Student: What is the starting design, and how does it sit on its target?

Target, lipoprotein LprG from Asanoa hainanensis (possibly one domain): MQDSVKLVYAERAFTMEVRLRLDGDLVSRVTVDTDLDADAMQGTMESADGKTRMVRIGDEVFVASDPKKQNAWLRIDLDKLSATSPLRASLDVNAQWGILAGLVSIDEQAGVLYGGTVDLKKAVDAATSASEKAALQRVADFAQNPSAVPLSADLDLAGRLVRMSYTVQTTEGEVYTSLTVTAPAKLSIKAPNPRSVTEATAAHYRLL

Starting nanobody: EVQLVESGGGLVQAGGSLRLSCVASGITFNRIAMAWYRQPPGNERDWVATIYLIIKEYADSVKGRFTVSRDNAKNTLYLQMNSLEPEDTATYYCWDILGDIWGQGTLVTVSS

A model of the two together, with the target as the first chain:
Amino acid sequence: MQDSVKLVYAERAFTMEVRLRLDGDLVSRVTVDTDLDADAMQGTMESADGKTRMVRIGDEVFVASDPKKQNAWLRIDLDKLSATSPLRASLDVNAQWGILAGLVSIDEQAGVLYGGTVDLKKAVDAATSASEKAALQRVADFAQNPSAVPLSADLDLAGRLVRMSYTVQTTEGEVYTSLTVTAPAKLSIKAPNPRSVTEATAAHYRLL
Amino acid sequence: EVQLVESGGGLVQAGGSLRLSCVASGITFNRIAMAWYRQPPGNERDWVATIYLIIKEYADSVKGRFTVSRDNAKNTLYLQMNSLEPEDTATYYCWDILGDIWGQGTLVTVSS
């Protein structure tokens, strides 16, 4: 699996879509374009009736949740987020794959289709950043059976990871996470107009 | 422009319950990250609870007594407050964290 993730990064730009379902109901859909050479990301986070837009360039993060508001963007300095921040983790492309480090078994099922089992504690112990470790620990704490999480992975014919999904049983219900990777069109990621930007406050940094 | 409006505050005896509502007007209610804060008389705003996607977190002083939830069909965030104590007396505010929008607040008074 680690070599399959390396092939994703070889493209230097990619689109990831993450869907989160609770008991079958879509909770959120996050779609993010990443340009590794520009150190930049852009995307949307959708839930129910709401859509939040995001742009990251280096350590600057811009978030907008009201498209009609004239000064709609909140600027967040990534360096001011705590090391365990959930926002820092969600912007860390490497953290999206961290669960794969917990694989205890994986079997080829049909050519490029793989099925396996993850031990979340193993994934937590293997985490390479504080934000990744904290994000995985939250999943492990939430899980009713953290030692045996079912996972599926699909590769393309070159061996590149194109889809991953896993299911966690929790006291709140069954949480299904799916991730897909596609090649984007040519990207030109730009910061919002500075006149449309408001600075994040101490309250934001305490909770994000 | 999005506005958040809290309601459901009032006077309640110690040991009682209240349910606060926070309704977003104008546009869609974002499920991603919402919070409740409270400001006791003469004090700063204190964090009460956060709902981030499906994850709920609570201040230690309210754990087991308060529950945050939302109803996306009604575009409403709720705070169920049980076993109320006089120390819970405050103006309660909802906050759309990423949108950076605060409500106007609703007063809760808990009498002994």
């Amino acid at each position: 699996m680690q070599d399959s993730v390396k092939l994703v990064y070889a493209e230097r730009a990619f689109t990831m879509e993450v869907r989160l379902r609770l008991d079958g109901d879509l909770v959120s859909r996050v779609t993010v374009d990443t340009d590794l050479d520009a150190d930049a990301m852009q995307g949307t986070m959708e839930s129910a009736d709401g859509k939040t837009r995001m742009v990251r360039i280096g350590d600057e993060v811009f978030v907008a949740s009201d498209p009609k508001k004239q000064n709609a963007w909140l600027r967040i300095d990534l360096d001011k987020l705590s090391a365990t921040s959930p926002l820092r983790a969600s912007l860390d492309v490497n953290a999206q794959w961290g669960i794969l480090a917990g694989l205890v078994s994986i079997d080829e099922q049909a050519g490029v289709l793989y099925g396996g089992t993850v031990d979340l504690k193993k994934a937590v112990d293997a985490a390479t950043s504080a934000s990744e470790k904290a994000a995985l620990q939250r999943v492990a704490d939430f899980a009713q059976n953290p030692s045996a999480v079912p996972l599926s992975a699909d590769l393309d014919l070159a061996g590149r990871l194109v889809r991953m999904s896993y299911t966690v049983q929790t006291t709140e219900g069954e949480v299904y996470t799916s991730l897909t990777v596609t090649a984007p069109a040519k990207l030109s990621i730009k910061a919002p107009n500075p006149r449309s930007v408001t600075e994040a406050t101490a309250a934001h940094y305490r909770l994000l | 422009e999005v506005q958040l409006v809290e309601s459901g505050g009032g006077l309640v005896q110690a040991g009682g319950s209240l349910r606060l509502s926070c309704v977003a007007s104008g546009i869609t209610f974002n499920r991603i990250a919402m919070a409740w804060y409270r400001q006791p008389p003469g004090n700063e705003r204190d964090w009460v609870a956060t709902i981030y996607l499906i994850i709920k977190e609570y201040a230690d002083s309210v754990k087991g007594r308060f529950t945050v939830s939302r109803d996306n069909a009604k575009n409403t965030l709720y705070l169920q407050m049980n076993s109320l104590e006089p120390e819970d007396t405050a103006t309660y505010y909802c906050w759309d964290i990423l949108g950076d929008i605060w409500g106007q607040g609703t007063l809760v008074t808990v009498s002994s």

Tutor: All structures and binding outcomes here are computed rather than measured. Numbering is sequential along each chain, with no antibody scheme. The binder's CDR1 lies along the target's Met45 to Asp49, while CDR2 reaches target Leu20, Pro86, Phe142 and Val175. CDR3 meets target Val63, Ser65 and the tail from Ala203 to Leu208, where binder framework residues Tyr37 and Trp47 also touch Leu207. This is our initial baseline.

Student: What does G99P do to the binder?

Tutor: It is predicted to diminish binding sharply. The backbone of Gly99 in CDR3 hydrogen-bonds to target Ser65, whereas the proline candidate has no reliable placement. Proline's rigid ring and missing amide hydrogen may not suit this loop.

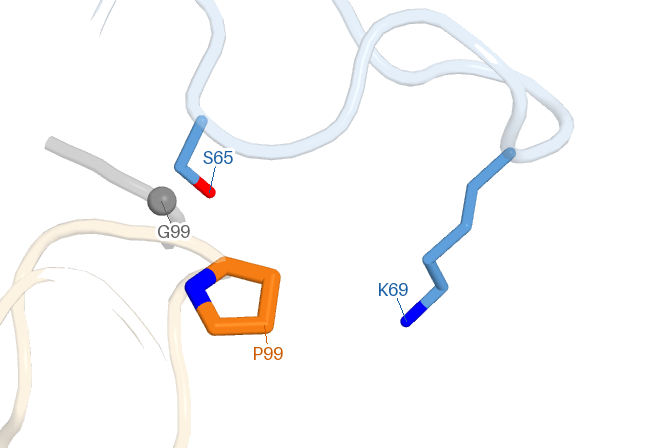
G99P near target Ser65 and Lys69, with the old side chain gray, the new one orange and target residues blue. These views use one predicted model apiece and draw its polar contacts as dashes; the description keeps to bonds found in a majority of the models.

Student: And L98R, next door?

Tutor: That candidate is expected to be a much weaker binder. Leu98 rests against target Val63 and Leu208, and with arginine the binding position becomes uncertain. A charge is probably costly among these nonpolar neighbors.

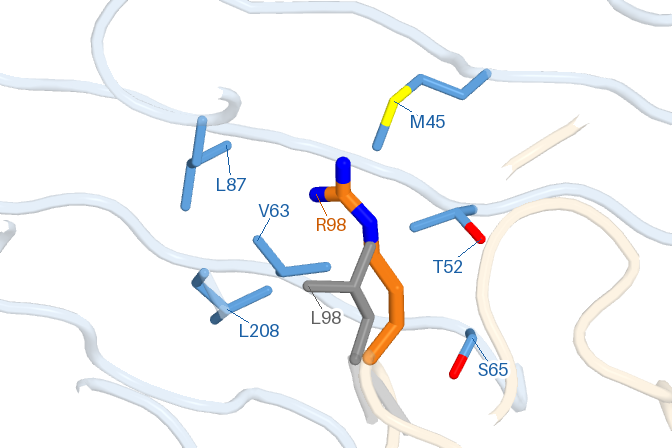
L98R overlaid on the baseline's pose, near target Val63, Leu87 and Leu208.

Student: How about I32D + L98M + D100M?

Tutor: The modelled interaction gets far weaker, with no dependable pose. The swaps alter Ile32's contact with target Met45, Leu98's nonpolar packing and Asp100's hydrogen bond to target His204. We cannot separate their effects.

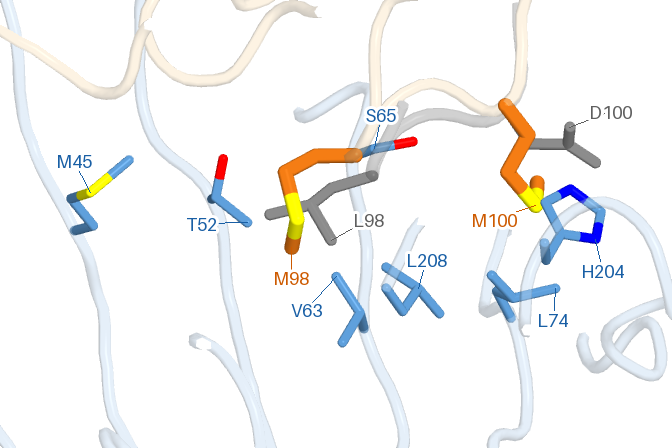
L98M and D100M near target Val63, His204 and Leu208.

Student: What happens with R31Y?

Tutor: It is predicted to boost binding greatly and becomes the baseline. In CDR1, Arg31 lay against target Ser47 and Ala48, with a backbone hydrogen bond to Ser47. Tyrosine only grazes Ser47, but binder Asn30 gains a hydrogen bond to target Met45's backbone. The benefit may come from the loop resettling, though the contacts hardly explain its size.

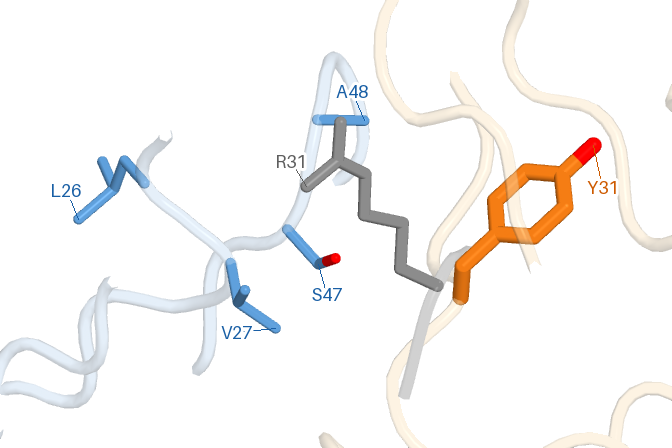
R31Y near target Val27, Ser47 and Ala48.

Student: What about F29S + N30S + L53N?

Tutor: Together they are predicted to be advantageous, and all are carried forward. Phe29's backbone bond with target Gly50 gives way to Ser29 touching target Ser65. Where Asn30 bonded to target Met45 and Thr52, Ser30 nestles against Met45, Glu46 and Lys51 and hydrogen-bonds to Ser47 and Thr52. In CDR2, position 53 trades packing on target Leu20 for a hydrogen bond to target Ser28. Small polar residues may fit these surfaces well, but no single swap can take the credit.

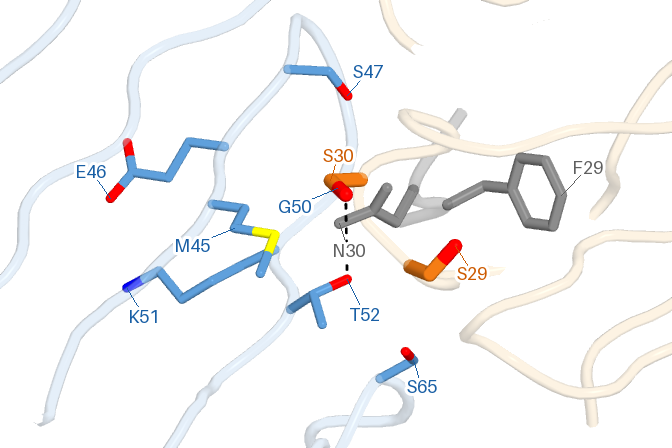
N30S and F29S near target Glu46, Ser47, Thr52 and Ser65.

Student: How does S30Y + I97Q + L98H compare?

Tutor: It is predicted to be very damaging and cannot be placed with confidence. Tyrosine could crowd Ser30's niche, while polar residues replace Ile97 and Leu98, which cover the target's tail leucines. Any of these could be responsible.

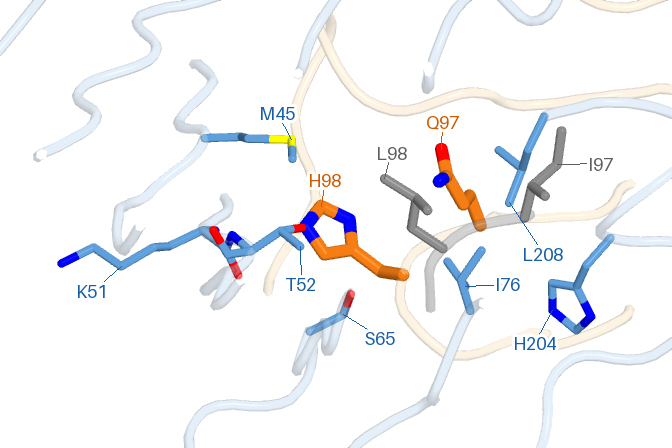
L98H and I97Q overlaid on the baseline's pose, near target Ile76, His204 and Leu208.

Student: And L98W?

Tutor: The modelled interaction gets weaker. In this baseline, Leu98 packs only against target Leu208, and tryptophan adds Met45, Thr52, Val63, Ile76 and Leu87. However, binder Asp100 loses its bond to target His204, and binder Ser29 leaves target Ser65. The larger ring seems to gain contacts at its neighbors' expense.

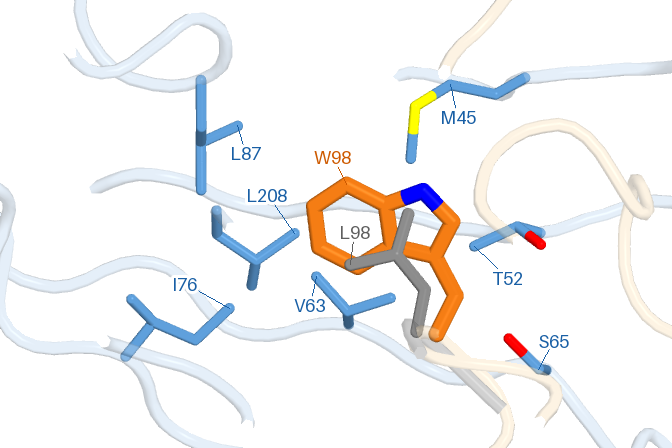
L98W among target Met45, Val63, Ile76, Leu87 and Leu208.

Student: What does Y52R do?

Tutor: It is predicted to diminish binding. Tyr52 in CDR2 covers target Pro86 and Leu87, but arginine keeps only Pro86. Binder Ser30 also loses packing, despite new contacts from binder Tyr31 and Ile55. An aromatic ring probably suits this nonpolar helical patch better.

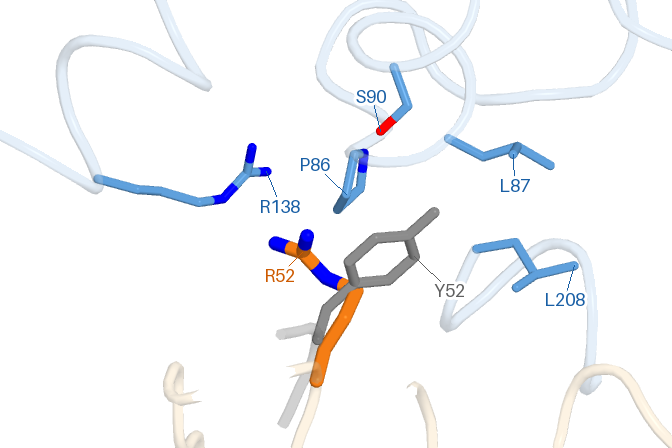
Y52R near target Pro86, Leu87 and Arg138.

Student: What about L98P?

Tutor: This is expected to be a far weaker binder, with no trustworthy pose. Proline shortens the side chain that reached target Leu208 and constrains the backbone. Alongside arginine and tryptophan, it suggests that leucine's shape matters as well as its nonpolar character.

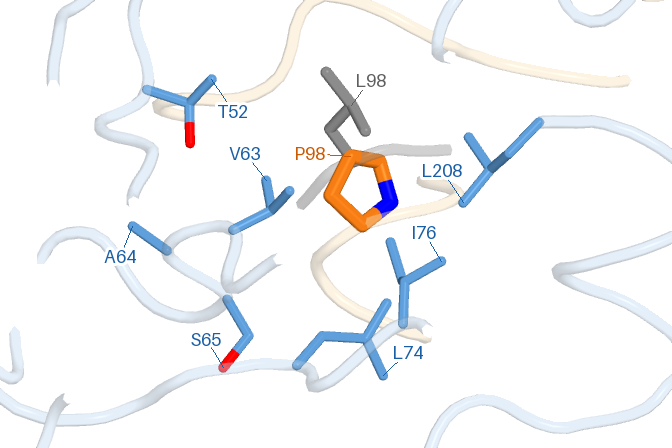
L98P near target Val63, Ser65 and Leu208.

Student: And Y52N?

Tutor: It is predicted to be highly damaging, leaving the nanobody's placement unresolved. Short, polar asparagine presumably cannot cover target Pro86 and Leu87 as tyrosine does.

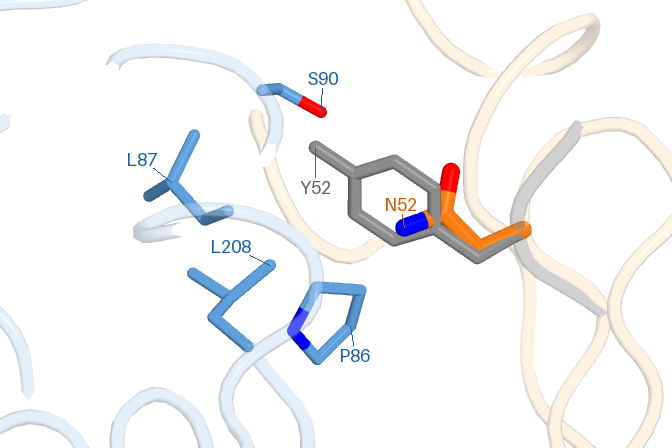
Y52N overlaid on the baseline's pose, near target Pro86 and Leu87.

Student: How does G99R fare?

Tutor: The modelled interaction gets much weaker. Gly99 only brushes target Ser65 here, while arginine packs against it and hydrogen-bonds to target Thr52. Yet binder Ser29 loses Ser65, and binder Ser30 loses target Met45 and Glu46. Given the proline result too, glycine's small size and flexibility may let CDR3 and CDR1 fit side by side.

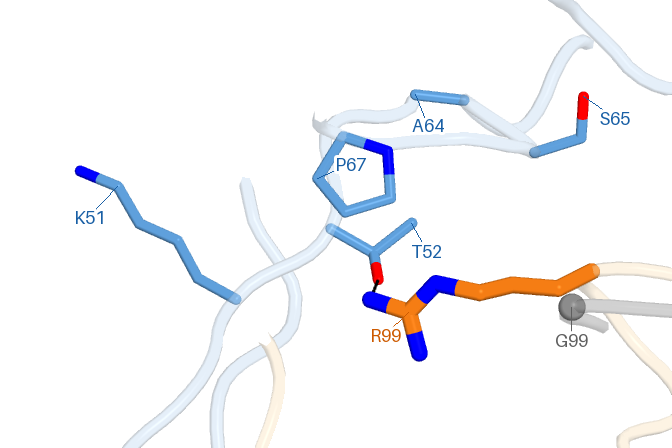
G99R near target Thr52, Ser65 and Pro67.

Student: What comes of I32V + Y52D + W95R?

Tutor: The combination is predicted to diminish binding severely, and no credible pose emerges. It trims Ile32, which touches target Ser28 and Met45. It also puts charges in place of Tyr52 and of Trp95, which lies against target Ala203, His204 and Leu207. Lost nonpolar packing is a plausible cause, though each swap's share is unknown.

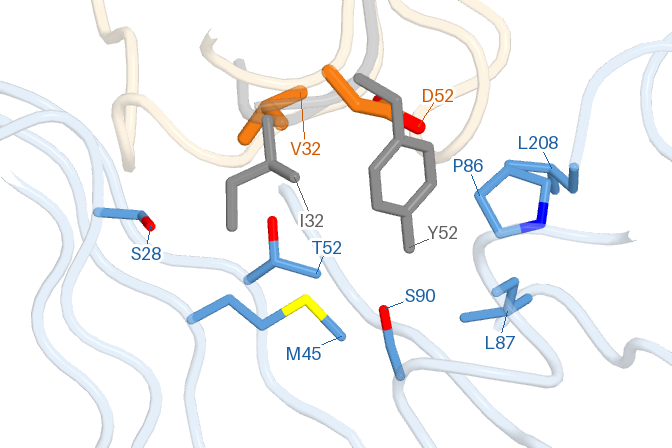
Y52D and I32V overlaid on the baseline's pose, near target Met45, Pro86 and Leu87.

Student: And N53V?

Tutor: It is predicted to be tolerated, with essentially no change, so the baseline keeps asparagine. The hydrogen bond to target Ser28 gives way to glancing contacts with Leu20 and Ser28, and binder Ser29 and Ser30 lose some packing. That bond therefore looks dispensable.

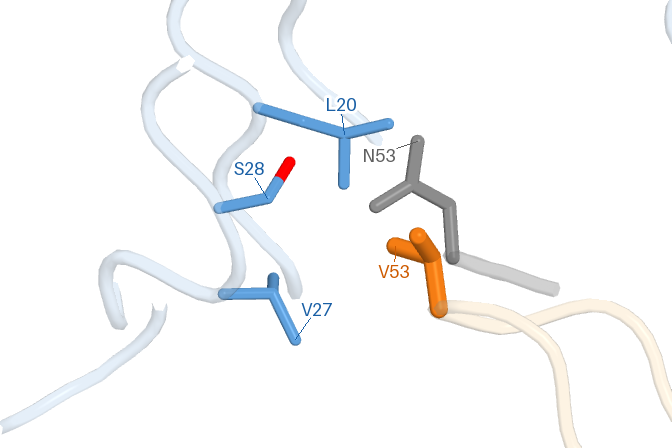
N53V near target Leu20, Val27 and Ser28.

Student: What does I97A do?

Tutor: It is expected to give a much weaker binder, without a reliable pose. Ile97 packs against target Leu207 and Leu208, and its backbone bonds to target His204. Alanine could still offer that backbone bond, so the missing hydrophobic bulk is the likelier cause.

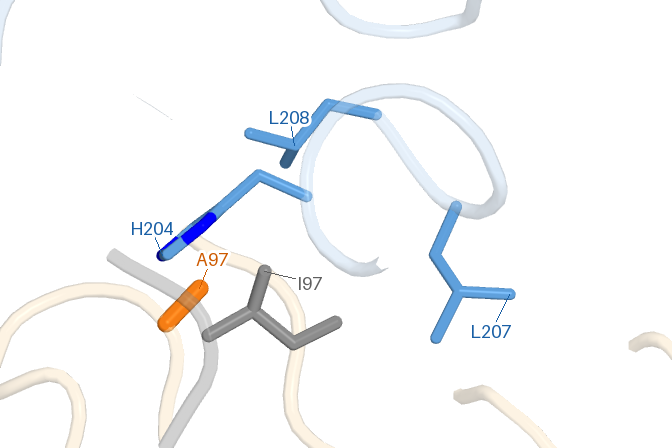
I97A overlaid on the baseline's pose, near target His204, Leu207 and Leu208.

Student: How about I32K?

Tutor: It is predicted to be strongly damaging. Isoleucine sits against target Ser28 and Met45, whereas lysine merely skims target Ser47. Binder Tyr31 picks up Met45, but binder Ser30 loses it and binder Ile54 loses target Val27. A charge seems a poor substitute for compact packing against methionine.

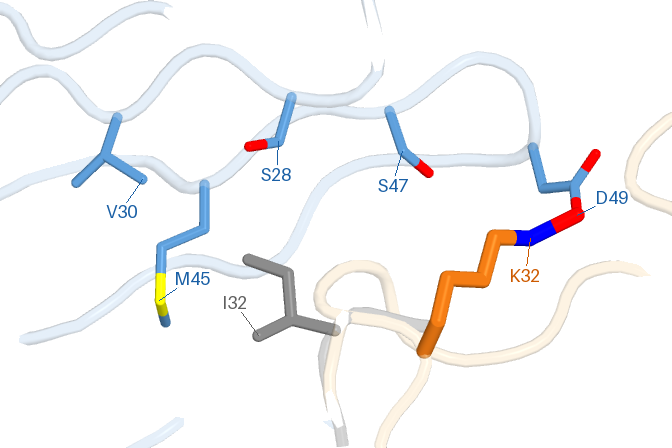
I32K near target Ser28, Met45 and Ser47.

Student: And Y31R?

Tutor: The modelled interaction gets stronger, making this the baseline. Tyrosine only grazed target Ser47, but the restored arginine forms a salt bridge with target Asp49. Binder Thr28 and Asn75 also gain hydrogen bonds to Asp49, although binder Ser30 and Ile32 each lose some packing. The starting Arg31 had no such bridge, so the intervening swaps may have changed what arginine can reach.

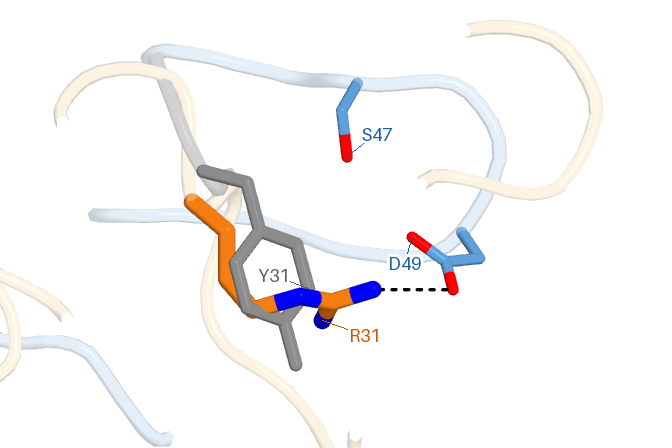
Y31R near target Ser47 and Asp49.

Student: Which design is best overall?

Tutor: The one just described, which differs from the start by F29S + N30S + L53N. It is expected to be a much stronger binder than the starting design, and its interface is predicted with confidence.

Final nanobody: EVQLVESGGGLVQAGGSLRLSCVASGITSSRIAMAWYRQPPGNERDWVATIYNIIKEYADSVKGRFTVSRDNAKNTLYLQMNSLEPEDTATYYCWDILGDIWGQGTLVTVSS

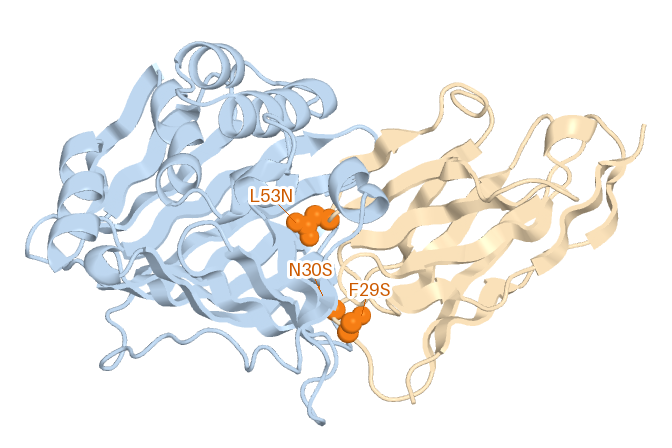
The final complex, with the target pale blue, the binder pale orange and side chains that differ from the start as orange spheres.

Student: So what does this target want from a binder?

Tutor: The predictions favor hydrophobic cover for the target's tail, centered on Leu207 and Leu208. Binder Ile97 needs its bulk and Leu98 its moderate size, with flexible Gly99 beside them. Binder Trp95, Tyr37 and Trp47 also pack there, though none is tested alone. Aromatic Tyr52 is favored against target Pro86 and Leu87, and nonpolar Ile32 against target Met45.

Along target Glu46 to Thr52, the predictions favor polar partners: binder Ser30 for hydrogen bonds and, with serines at 29 and 30 and Asn53 present, Arg31 for target Asp49. Binder position 53 accepts asparagine or valine.

They disfavor charges at binder positions 32, 52 and 98, proline at 98 or 99, and a shortened side chain at 97. Extra bulk at 98 or 99 also fares poorly, even when it adds contacts.